The target was isoform 2 of ERI1 exoribonuclease 3, or possibly one domain of it. Its site was a surface of helices, strands and loops, with aromatic side chains set among charged ones.

Target sequence: MFVMLQVPWLQSCANLVQIGAPLPLLGCLGQYFEVLGSMEVLAGQYGMEIIEFPILKLNGRTMEIESTFHMYVQPVVHPQLTPFCTELTGIIQAMVDGQPSLQQVLERVDEWMAKEGLLDPNVKSIFVTCGDWDLKVMLPGQCQYLGLPVADYFKQWINLKKAYSFAMGCWPKNGLLDMNKGLSLQHIGRPHSGIDDCKNIANIMKTLAYRGFIFKQTSKPF

Starting design, an 88-residue minibinder: GKIDIVQQVQFLLYDVADDITMEMVDEILDIAKKRGLLNDESAAAVRKIMEIAVGPIPPGATKDRGKEAIRLLKEGKSPKEALEILLQ

Structure prediction before any mutation:
Amino acid sequence: MFVMLQVPWLQSCANLVQIGAPLPLLGCLGQYFEVLGSMEVLAGQYGMEIIEFPILKLNGRTMEIESTFHMYVQPVVHPQLTPFCTELTGIIQAMVDGQPSLQQVLERVDEWMAKEGLLDPNVKSIFVTCGDWDLKVMLPGQCQYLGLPVADYFKQWINLKKAYSFAMGCWPKNGLLDMNKGLSLQHIGRPHSGIDDCKNIANIMKTLAYRGFIFKQTSKPF
Amino acid sequence: GKIDIVQQVQFLLYDVADDITMEMVDEILDIAKKRGLLNDESAAAVRKIMEIAVGPIPPGATKDRGKEAIRLLKEGKSPKEALEILLQ
């Protein structure tokens, strides 16, 4: 038996709120979340190279995962993974050999975003990351080096650590592990697996939303 | 190789980036240069990245991970060893 919750901010929306169902998250926080897991990386002379690109489409109303984008990326500046990279990430050379380049993967992300309806101007969405590094540093830095544009949808995000800190009153210094512990959640899968990080982020977001937390953009415009 | 060592320093800084100051970054880079892990060129490149990455210290953060990274490097740990300890 569900307990019906009436959230005051939903009164400004034209959407229906039904007795016995969880109240949806609507408005400027977006109807969908693009949960970006750790883009596993290979360090190079010009910065790190992305070798894994995992994204979940999370419905902001239901907090359920509706679609997954997951690709490995062939590094081009330093094609050979280091032993350190493999040890940390679990990504071995055979997993990236023959995979598309970052440029090609970004084209595939844009196609996936379009297919999923996330590029529709009437649909609001925002990326969620664990930390600022992936969208503030990694993706822009590698794109700049390669002469690639950064798509507008990558230029704003929610840093889950900051959101968690606002909701729980403490800083999660060990990232996903601390957030899971603080919410009494079991960690899903392998630490430093990009796709498993996505699943943990989504589970944390679902738990915070159930407790009534409203997600807002944490990144500064750039 | 050389790429592996630069990668280790970058991953260490990535791990602590959310609650570190530029003063602490400069301390880490100075230690790395003095130990021959980075040269002037690679340290400057890493510093430029960190200038983008480092922001205001989050409410409730104590900079504990950055302080621990500095302590471990001063003890002579490699950046990989320091990162492994931080990730435990």
């Amino acid at each position: 038996m569900f307990v019906m919750l009436q959230v005051p901010w939903l009164q400004s929306c034209a959407n229906l709120v039904q007795i016995g169902a969880p109240l949806p998250l609507l408005g400027c926080l977006g109807q969908y979340f693009e949960v970006l897991g750790s883009m596993e990386v290979l360090a190079g002379q010009y910065g790190m190279e992305i070798i894994e690109f995992p994204i979940l489409k999370l419905n902001g109303r239901t907090m359920e995962i509706e679609s997954t984008f997951h690709m490995y990326v062939q590094p081009v500046v330093h094609p050979q993974l280091t032993p350190f990279c493999t040890e940390l990430t679990g990504i071995i050379q055979a997993m990236v050999d023959g995979q598309p380049s970052l440029q090609q993967v970004l084209e595939r992300v844009d196609e996936w975003m379009a297919k999923e309806g996330l590029l529709d101007p009437n649909v609001k969405s925002i990326f969620v990351t664990c930390g600022d590094w992936d969208l503030k540093v990694m993706l822009p830095g590698q794109c700049q080096y390669l002469g690639l544009p950064v798509a507008d949808y990558f230029k704003q995000w929610i840093n889950l650590k900051k959101a968690y800190s606002f909701a729980m009153g403490c800083w999660p210094k060990n990232g996903l592990l601390d957030m899971n512990k603080g919410l009494s959640l079991q960690h899903i899968g392998r630490p430093h697996s990009g796709i498993d990080d996505c699943k943990n982020i989504a589970n944390i977001m679902k738990t915070l939303a159930y407790r009534g937390f409203i997600f807002k953009q944490t990144s500064k415009p750039f | 190789g050389k790429i592996d060592i630069v990668q280790q320093v970058q991953f260490l800084l990535y791990d602590v980036a959310d609650d570190i100051t530029m003063e602490m970054v400069d301390e880490i880079l100075d230690i790395a240069k003095k130990r021959g892990l980075l040269n002037d060129e690679s340290a400057a490149a890493v510093r430029k990245i960190m200038e983008i990455a480092v922001g205001p210290i989050p409410p409730g953060a104590t900079k504990d991970r950055g302080k621990e990274a500095i302590r471990l490097l001063k003890e002579g740990k490699s950046p990989k060893e320091a990162l492994e300890i931080l990730l435990q």

Binder helix 1 ran from target F84 to W133. Helix 3 also met W133, helix 5 met F84, and binder loops lay against target W171. All structures and outcomes came from computational prediction, and none was confirmed by experiment. Each mutant carried replacements in the binder and was compared with the baseline, the best design up to that point.

## Mutant 1

Q10->N, M50->Y and A53->V gave a large predicted loss. Q10 in helix 1 had rested on target M48, while M50 and A53 in helix 3 had lain against target W133, with A53 also making a backbone hydrogen bond to target K136. The mutant could not be placed reliably. Bulkier side chains may have crowded W133, but no replacement was tested alone.

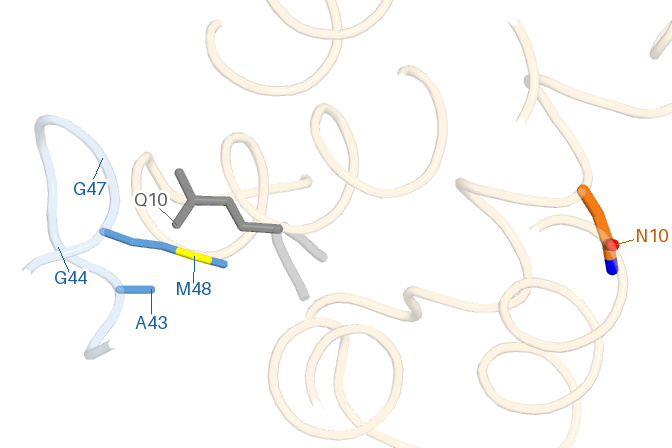
Q10->N laid onto the baseline pose near target A43, G44, G47 and M48, with the old side chain gray, the new one orange and target residues blue. In every panel, a dashed line is a polar contact in that particular model; the text counts only contacts that most of the models share.

## Mutant 2

Q7->V, Y14->M and K80->Y left the prediction essentially unchanged, and the baseline stayed. In helix 1, V7 exchanged glutamine's contacts with target A43, T82 and F84, including a hydrogen bond to T82, for packing against target M39. M14 still met target W133. In helix 5, Y80 kept target F84 and replaced a salt bridge to target E87 with a hydrogen bond.

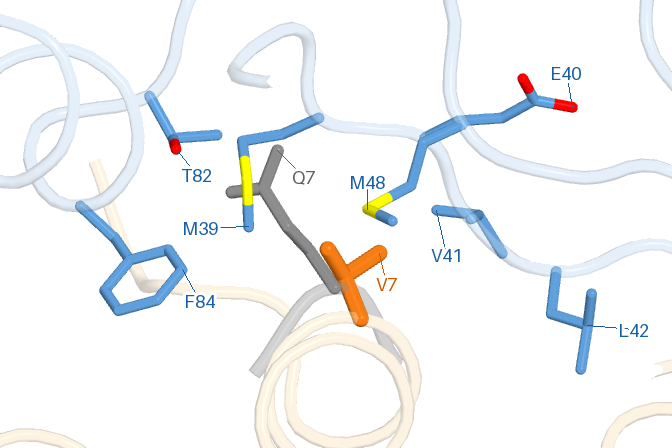
Q7->V with target M39, T82, F84 and nearby residues.

## Mutant 3

The calculation was indifferent to I49->T, and the baseline did not change. Both side chains are beta-branched, and both reached target W133 from helix 3, which may explain the tolerance. Added contacts elsewhere, including binder I52 against target V137, brought no evident benefit.

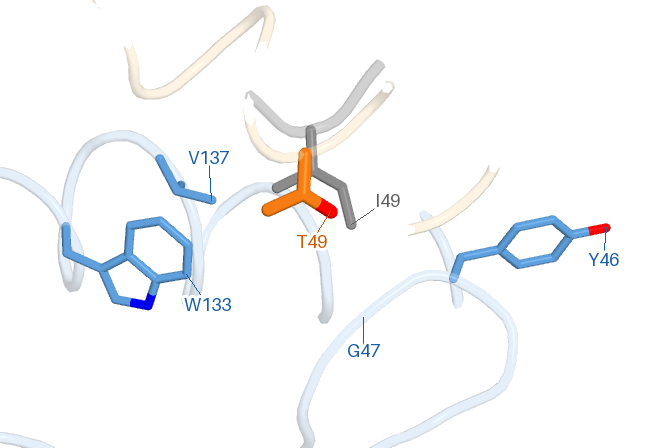
I49->T among target Y46, G47, W133 and V137.

## Mutant 4

D4->V, D18->Y and R65->S were strongly disfavored by the calculation. D4 in helix 1 had hydrogen-bonded to target T82, loop residue D18 had formed a salt bridge with target K161, and R65 in helix 4 had hydrogen-bonded to target N174. Removing these polar links together plausibly explained why no dependable complex emerged.

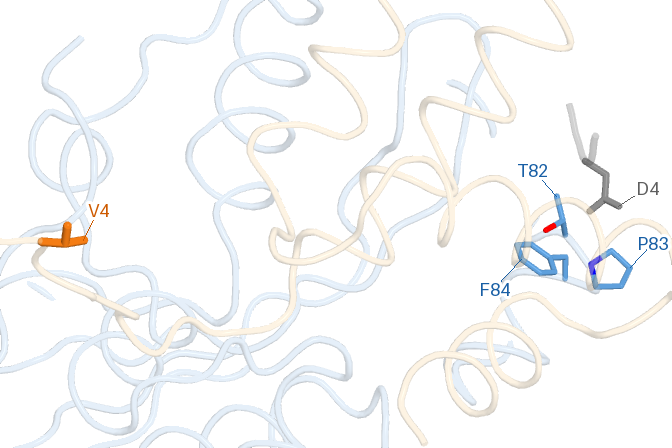
D4->V laid onto the baseline pose beside target T82, P83 and F84.

## Mutant 5

With Q10->Y, I49->T and V54->D, the modelled interface deteriorated sharply. The binder's position became uncertain. Since T49 alone had been neutral, suspicion fell on the large ring at position 10, near target M48, or the new charge at loop position 54, where valine had only grazed target K136.

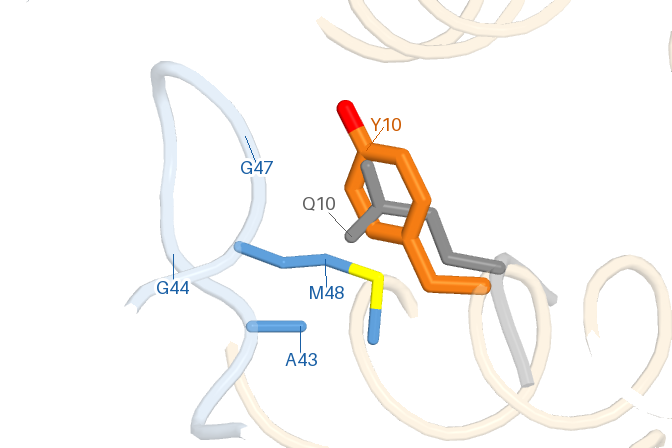
Q10->Y near target A43, G44, G47 and M48.

## Mutant 6

M50->I produced a predicted loss. The long, flexible methionine in helix 3 had lain against target W133, whereas the branched isoleucine scarcely reached it. Binder A17 also lost W133, although binder I52 gained target V137. This single replacement suggested that reach toward the tryptophan mattered.

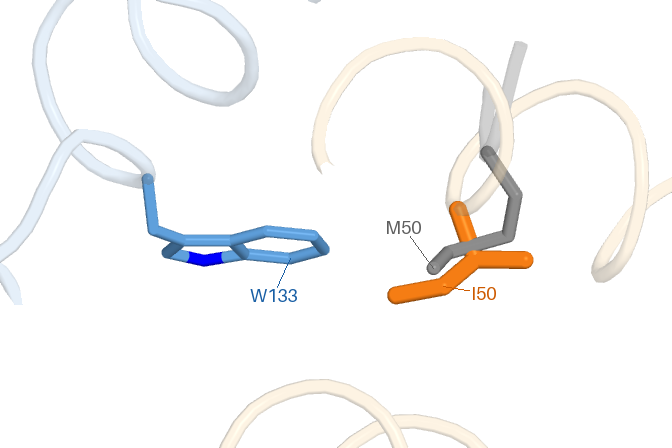
M50->I beside target W133.

## Mutant 7

A large predicted loss followed Q8->A, F11->Y and L86->F. In helix 1, Q8 had touched target F84 and F11 had nestled among target V41, F84 and L88, while L86 in helix 5 had only brushed target N174. A hydroxyl may have suited F11's nonpolar surroundings poorly, but there was no trustworthy pose to check.

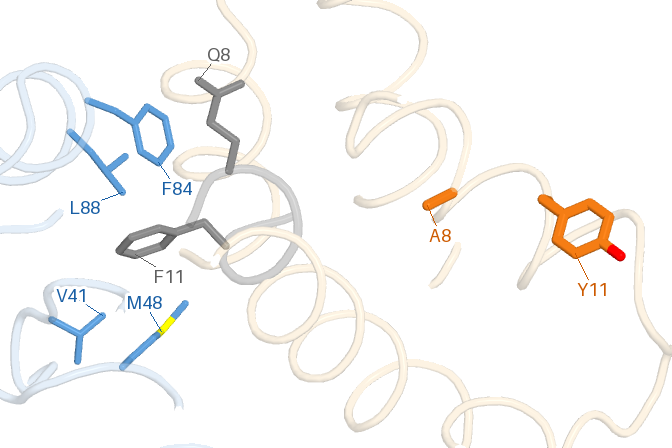
F11->Y and Q8->A laid onto the baseline pose with target V41, M48, F84 and L88.

## Mutant 8

The calculation heavily disfavored Q7->H, Q8->V and Y14->I. These helix 1 positions had together spanned target T82, F84 and W133, and the mutant found no convincing placement. Two added beta-branched residues may have strained the helix or its fit.

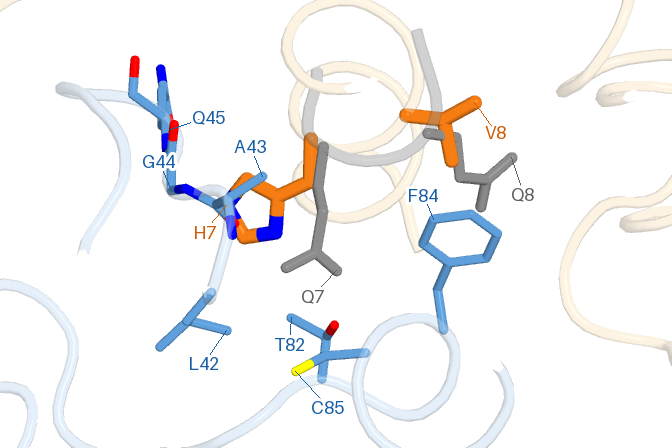
Q7->H and Q8->V with target L42, A43, T82, F84 and their neighbours.

## Mutant 9

I49->T, L83->I and L87->Y gave a predicted gain and became the baseline. T49 kept target W133 and, in helix 5, I83 kept target F84. Y87 retained target H192 and also reached target L177. Elsewhere, binder Q7 gained target V35 and binder Y14 hydrogen-bonded to target Q31. The tyrosine's broader surface was a plausible cause, though it was not isolated.

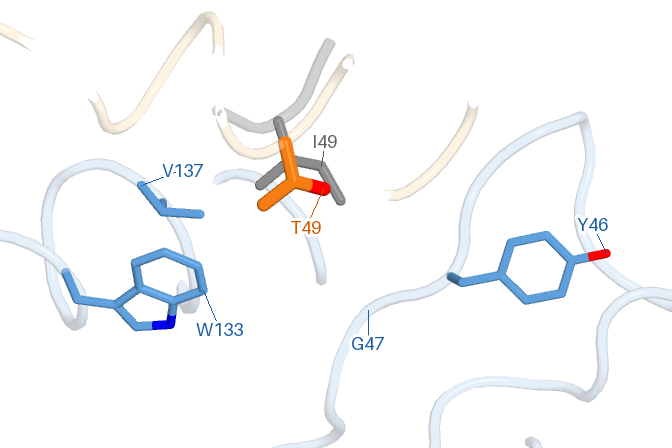
I49->T with target Y46, G47, W133 and V137.

## Mutant 10

The modelled interface deteriorated with Q10->I, S42->E and I83->K. I10 reached target W133, but E42 in helix 3 lost target M39 while keeping target Y46, and K83 shifted from target F84 to L88. The recent contacts with target V35 and Q31 also vanished. A charge beside the nonpolar F84 patch may have been costly.

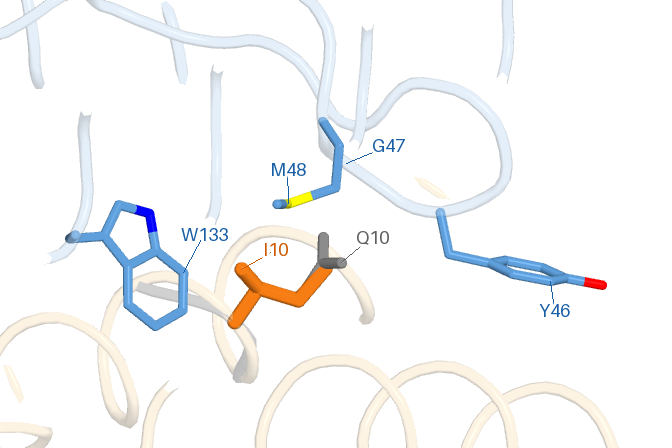
Q10->I near target Y46, G47, M48 and W133.

## Mutant 11

D19->H was favored by the calculation and carried forward. The loop aspartate had lacked a consistent partner, whereas histidine hydrogen-bonded to target W171. That bond, perhaps helped by removing a negative charge next to binder D18, apparently outweighed lost contacts with target V35, Q31 and Q45.

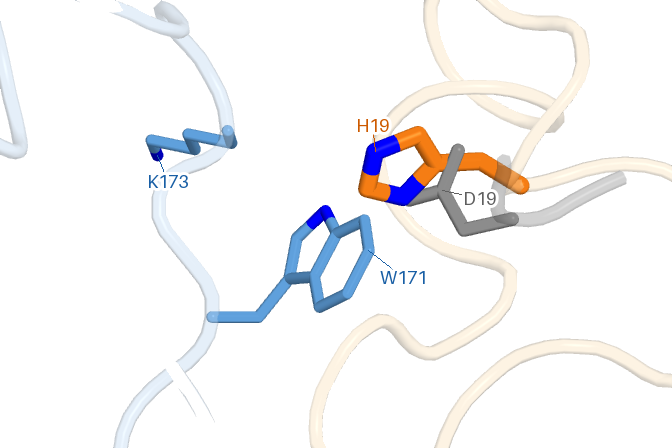
D19->H beside target W171 and K173.

## Mutant 12

D4->F, Y14->F and D18->V led to a large predicted loss. D4 had hydrogen-bonded to the backbone of target F84, Y14 had leaned on target W133, and D18 had touched target W171 close to the like-charged target D132. No reliable pose remained. Any relief of that repulsion was seemingly outweighed, perhaps by losing the bond from D4.

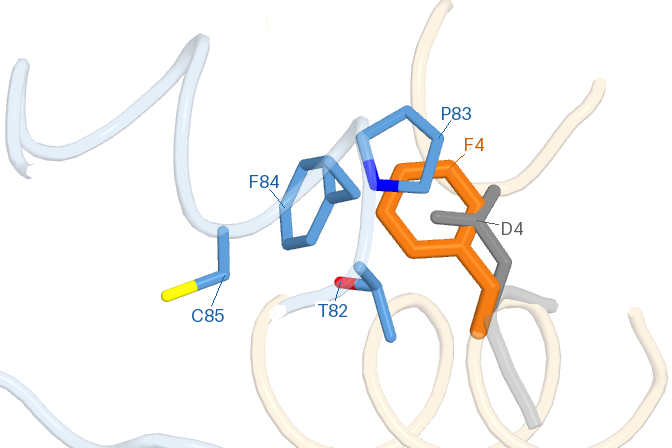
D4->F laid onto the baseline pose near target T82, P83, F84 and C85.

## Mutant 13

After V46->M, I52->L and A61->F, the modelled interface deteriorated severely. In helix 3, M46 found no lasting partner, and L52 only skimmed target K136 and V137, losing the backbone hydrogen bond to K136. Loop residue F61 still met target W171, but binder P58 no longer did. Binder K80 and Y87 lost target F84 and L177 respectively, suggesting a wider shift in fit.

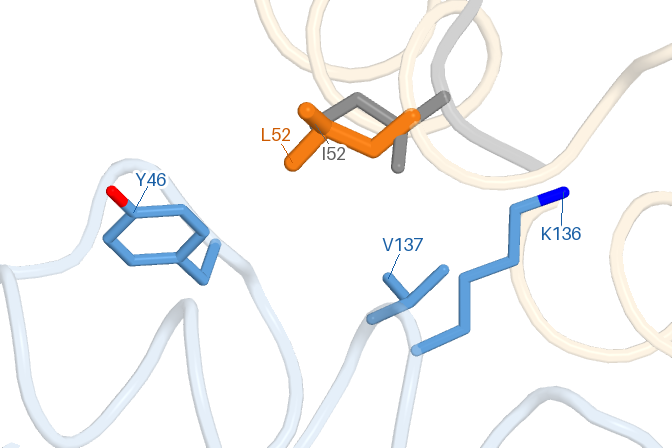
I52->L with target Y46, K136 and V137.

## Mutant 14

With Y14->R, S42->N and V46->F, the modelled interface improved, and all three entered the baseline. R14 stayed against target W133, N42 gave up target M39 for a glancing touch on target Q45, and F46 had no consistent target contact. Arginine might form a cation-pi interaction with the tryptophan, but the contacts did not explain the gain.

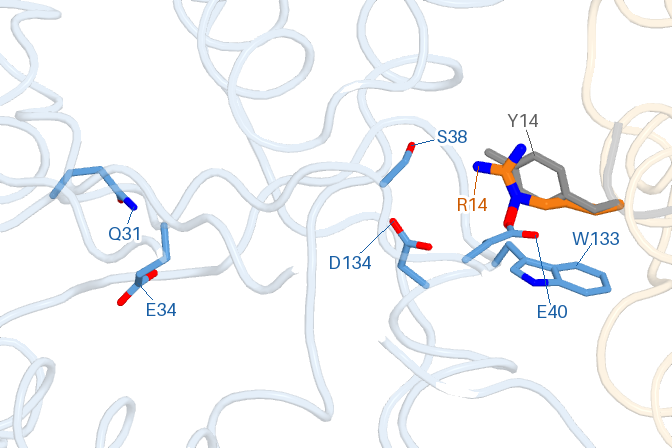
Y14->R with target Q31, E34, S38, E40, W133 and D134.

## Mutant 15

Q10->M, T49->Y and L86->Q were disfavored by the calculation. M10 added target W133 to its contact with target M48, and Q86 stayed at the fringe near target N174. Y49 left W133 for target Y46, G47, M48 and V137, hydrogen-bonding to the Y46 backbone. Binder F11 lost target H192, and the hydrogen bond from binder R65 moved from N174 to the backbone of target K173. The large ring may have gained local contacts at the expense of overall fit.

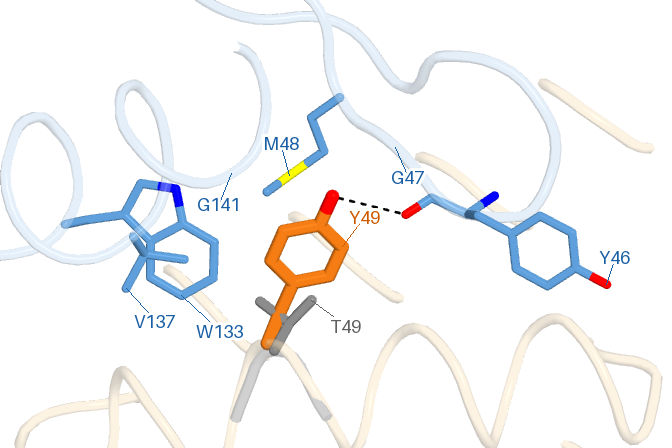
T49->Y among target Y46, G47, M48, W133 and V137.

## Mutant 16

D4->E, Q10->I and F11->M made no appreciable predicted difference and were not kept. E4 preserved the hydrogen bond to the target F84 backbone, and I10 touched target M48 and W133. M11 retained target F84 and L88 while trading target H192 for M48. Keeping an acid at position 4 and a nonpolar side chain at 11 probably preserved their roles.

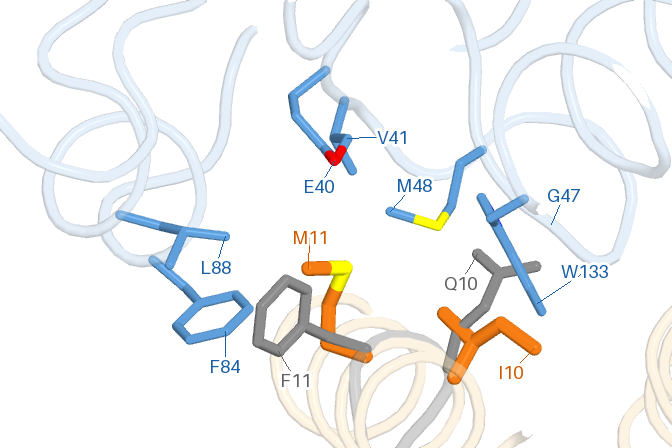
F11->M and Q10->I with target M48, F84, L88, W133 and nearby residues.

## Overall best design

Mutant 14 ranked best, with a large predicted gain over the start. It carried Y14->R, D19->H, S42->N, V46->F, I49->T, L83->I and L87->Y.

Final sequence: GKIDIVQQVQFLLRDVADHITMEMVDEILDIAKKRGLLNDENAAAFRKTMEIAVGPIPPGATKDRGKEAIRLLKEGKSPKEAIEILYQ

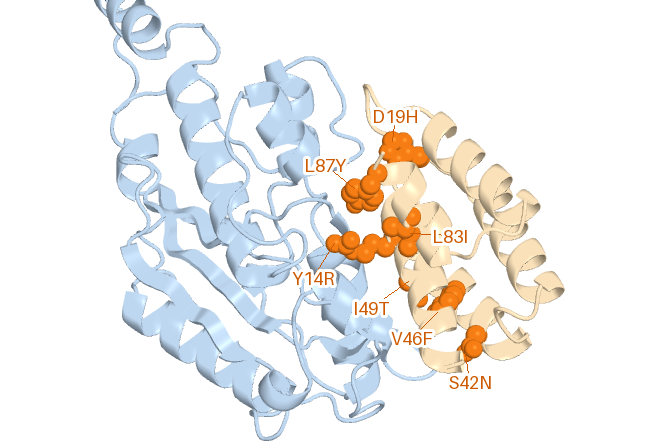
The whole final complex, with the target pale blue, the binder pale orange and side chains that differ from the start as orange spheres.

## What the predictions favored

The predictions favored a binder covering three target aromatics: F84, W133 and W171. Around F84, they favored nonpolar residues at binder positions 11 (F or M) and 83 (L or I), with a hydrogen-bonding acid at position 4. Around W133, they preferred binder M50 to isoleucine and accepted I or T at 49 and Y, M or R at 14. The best design also kept a small A53, and I52 with its backbone bond to target K136. At W171, histidine was preferred to aspartate at binder position 19, alongside D18, P58 and A61, while binder R65 and Y87 extended the interface to target N174 and L177.

The clearest replacement to avoid was M50->I. Stripping the acids from binder positions 4 and 18, putting a charge at 83, adding a hydroxyl at 11, or adding bulk at 49, 53 or 61 also accompanied predicted losses, though only in combination with other replacements.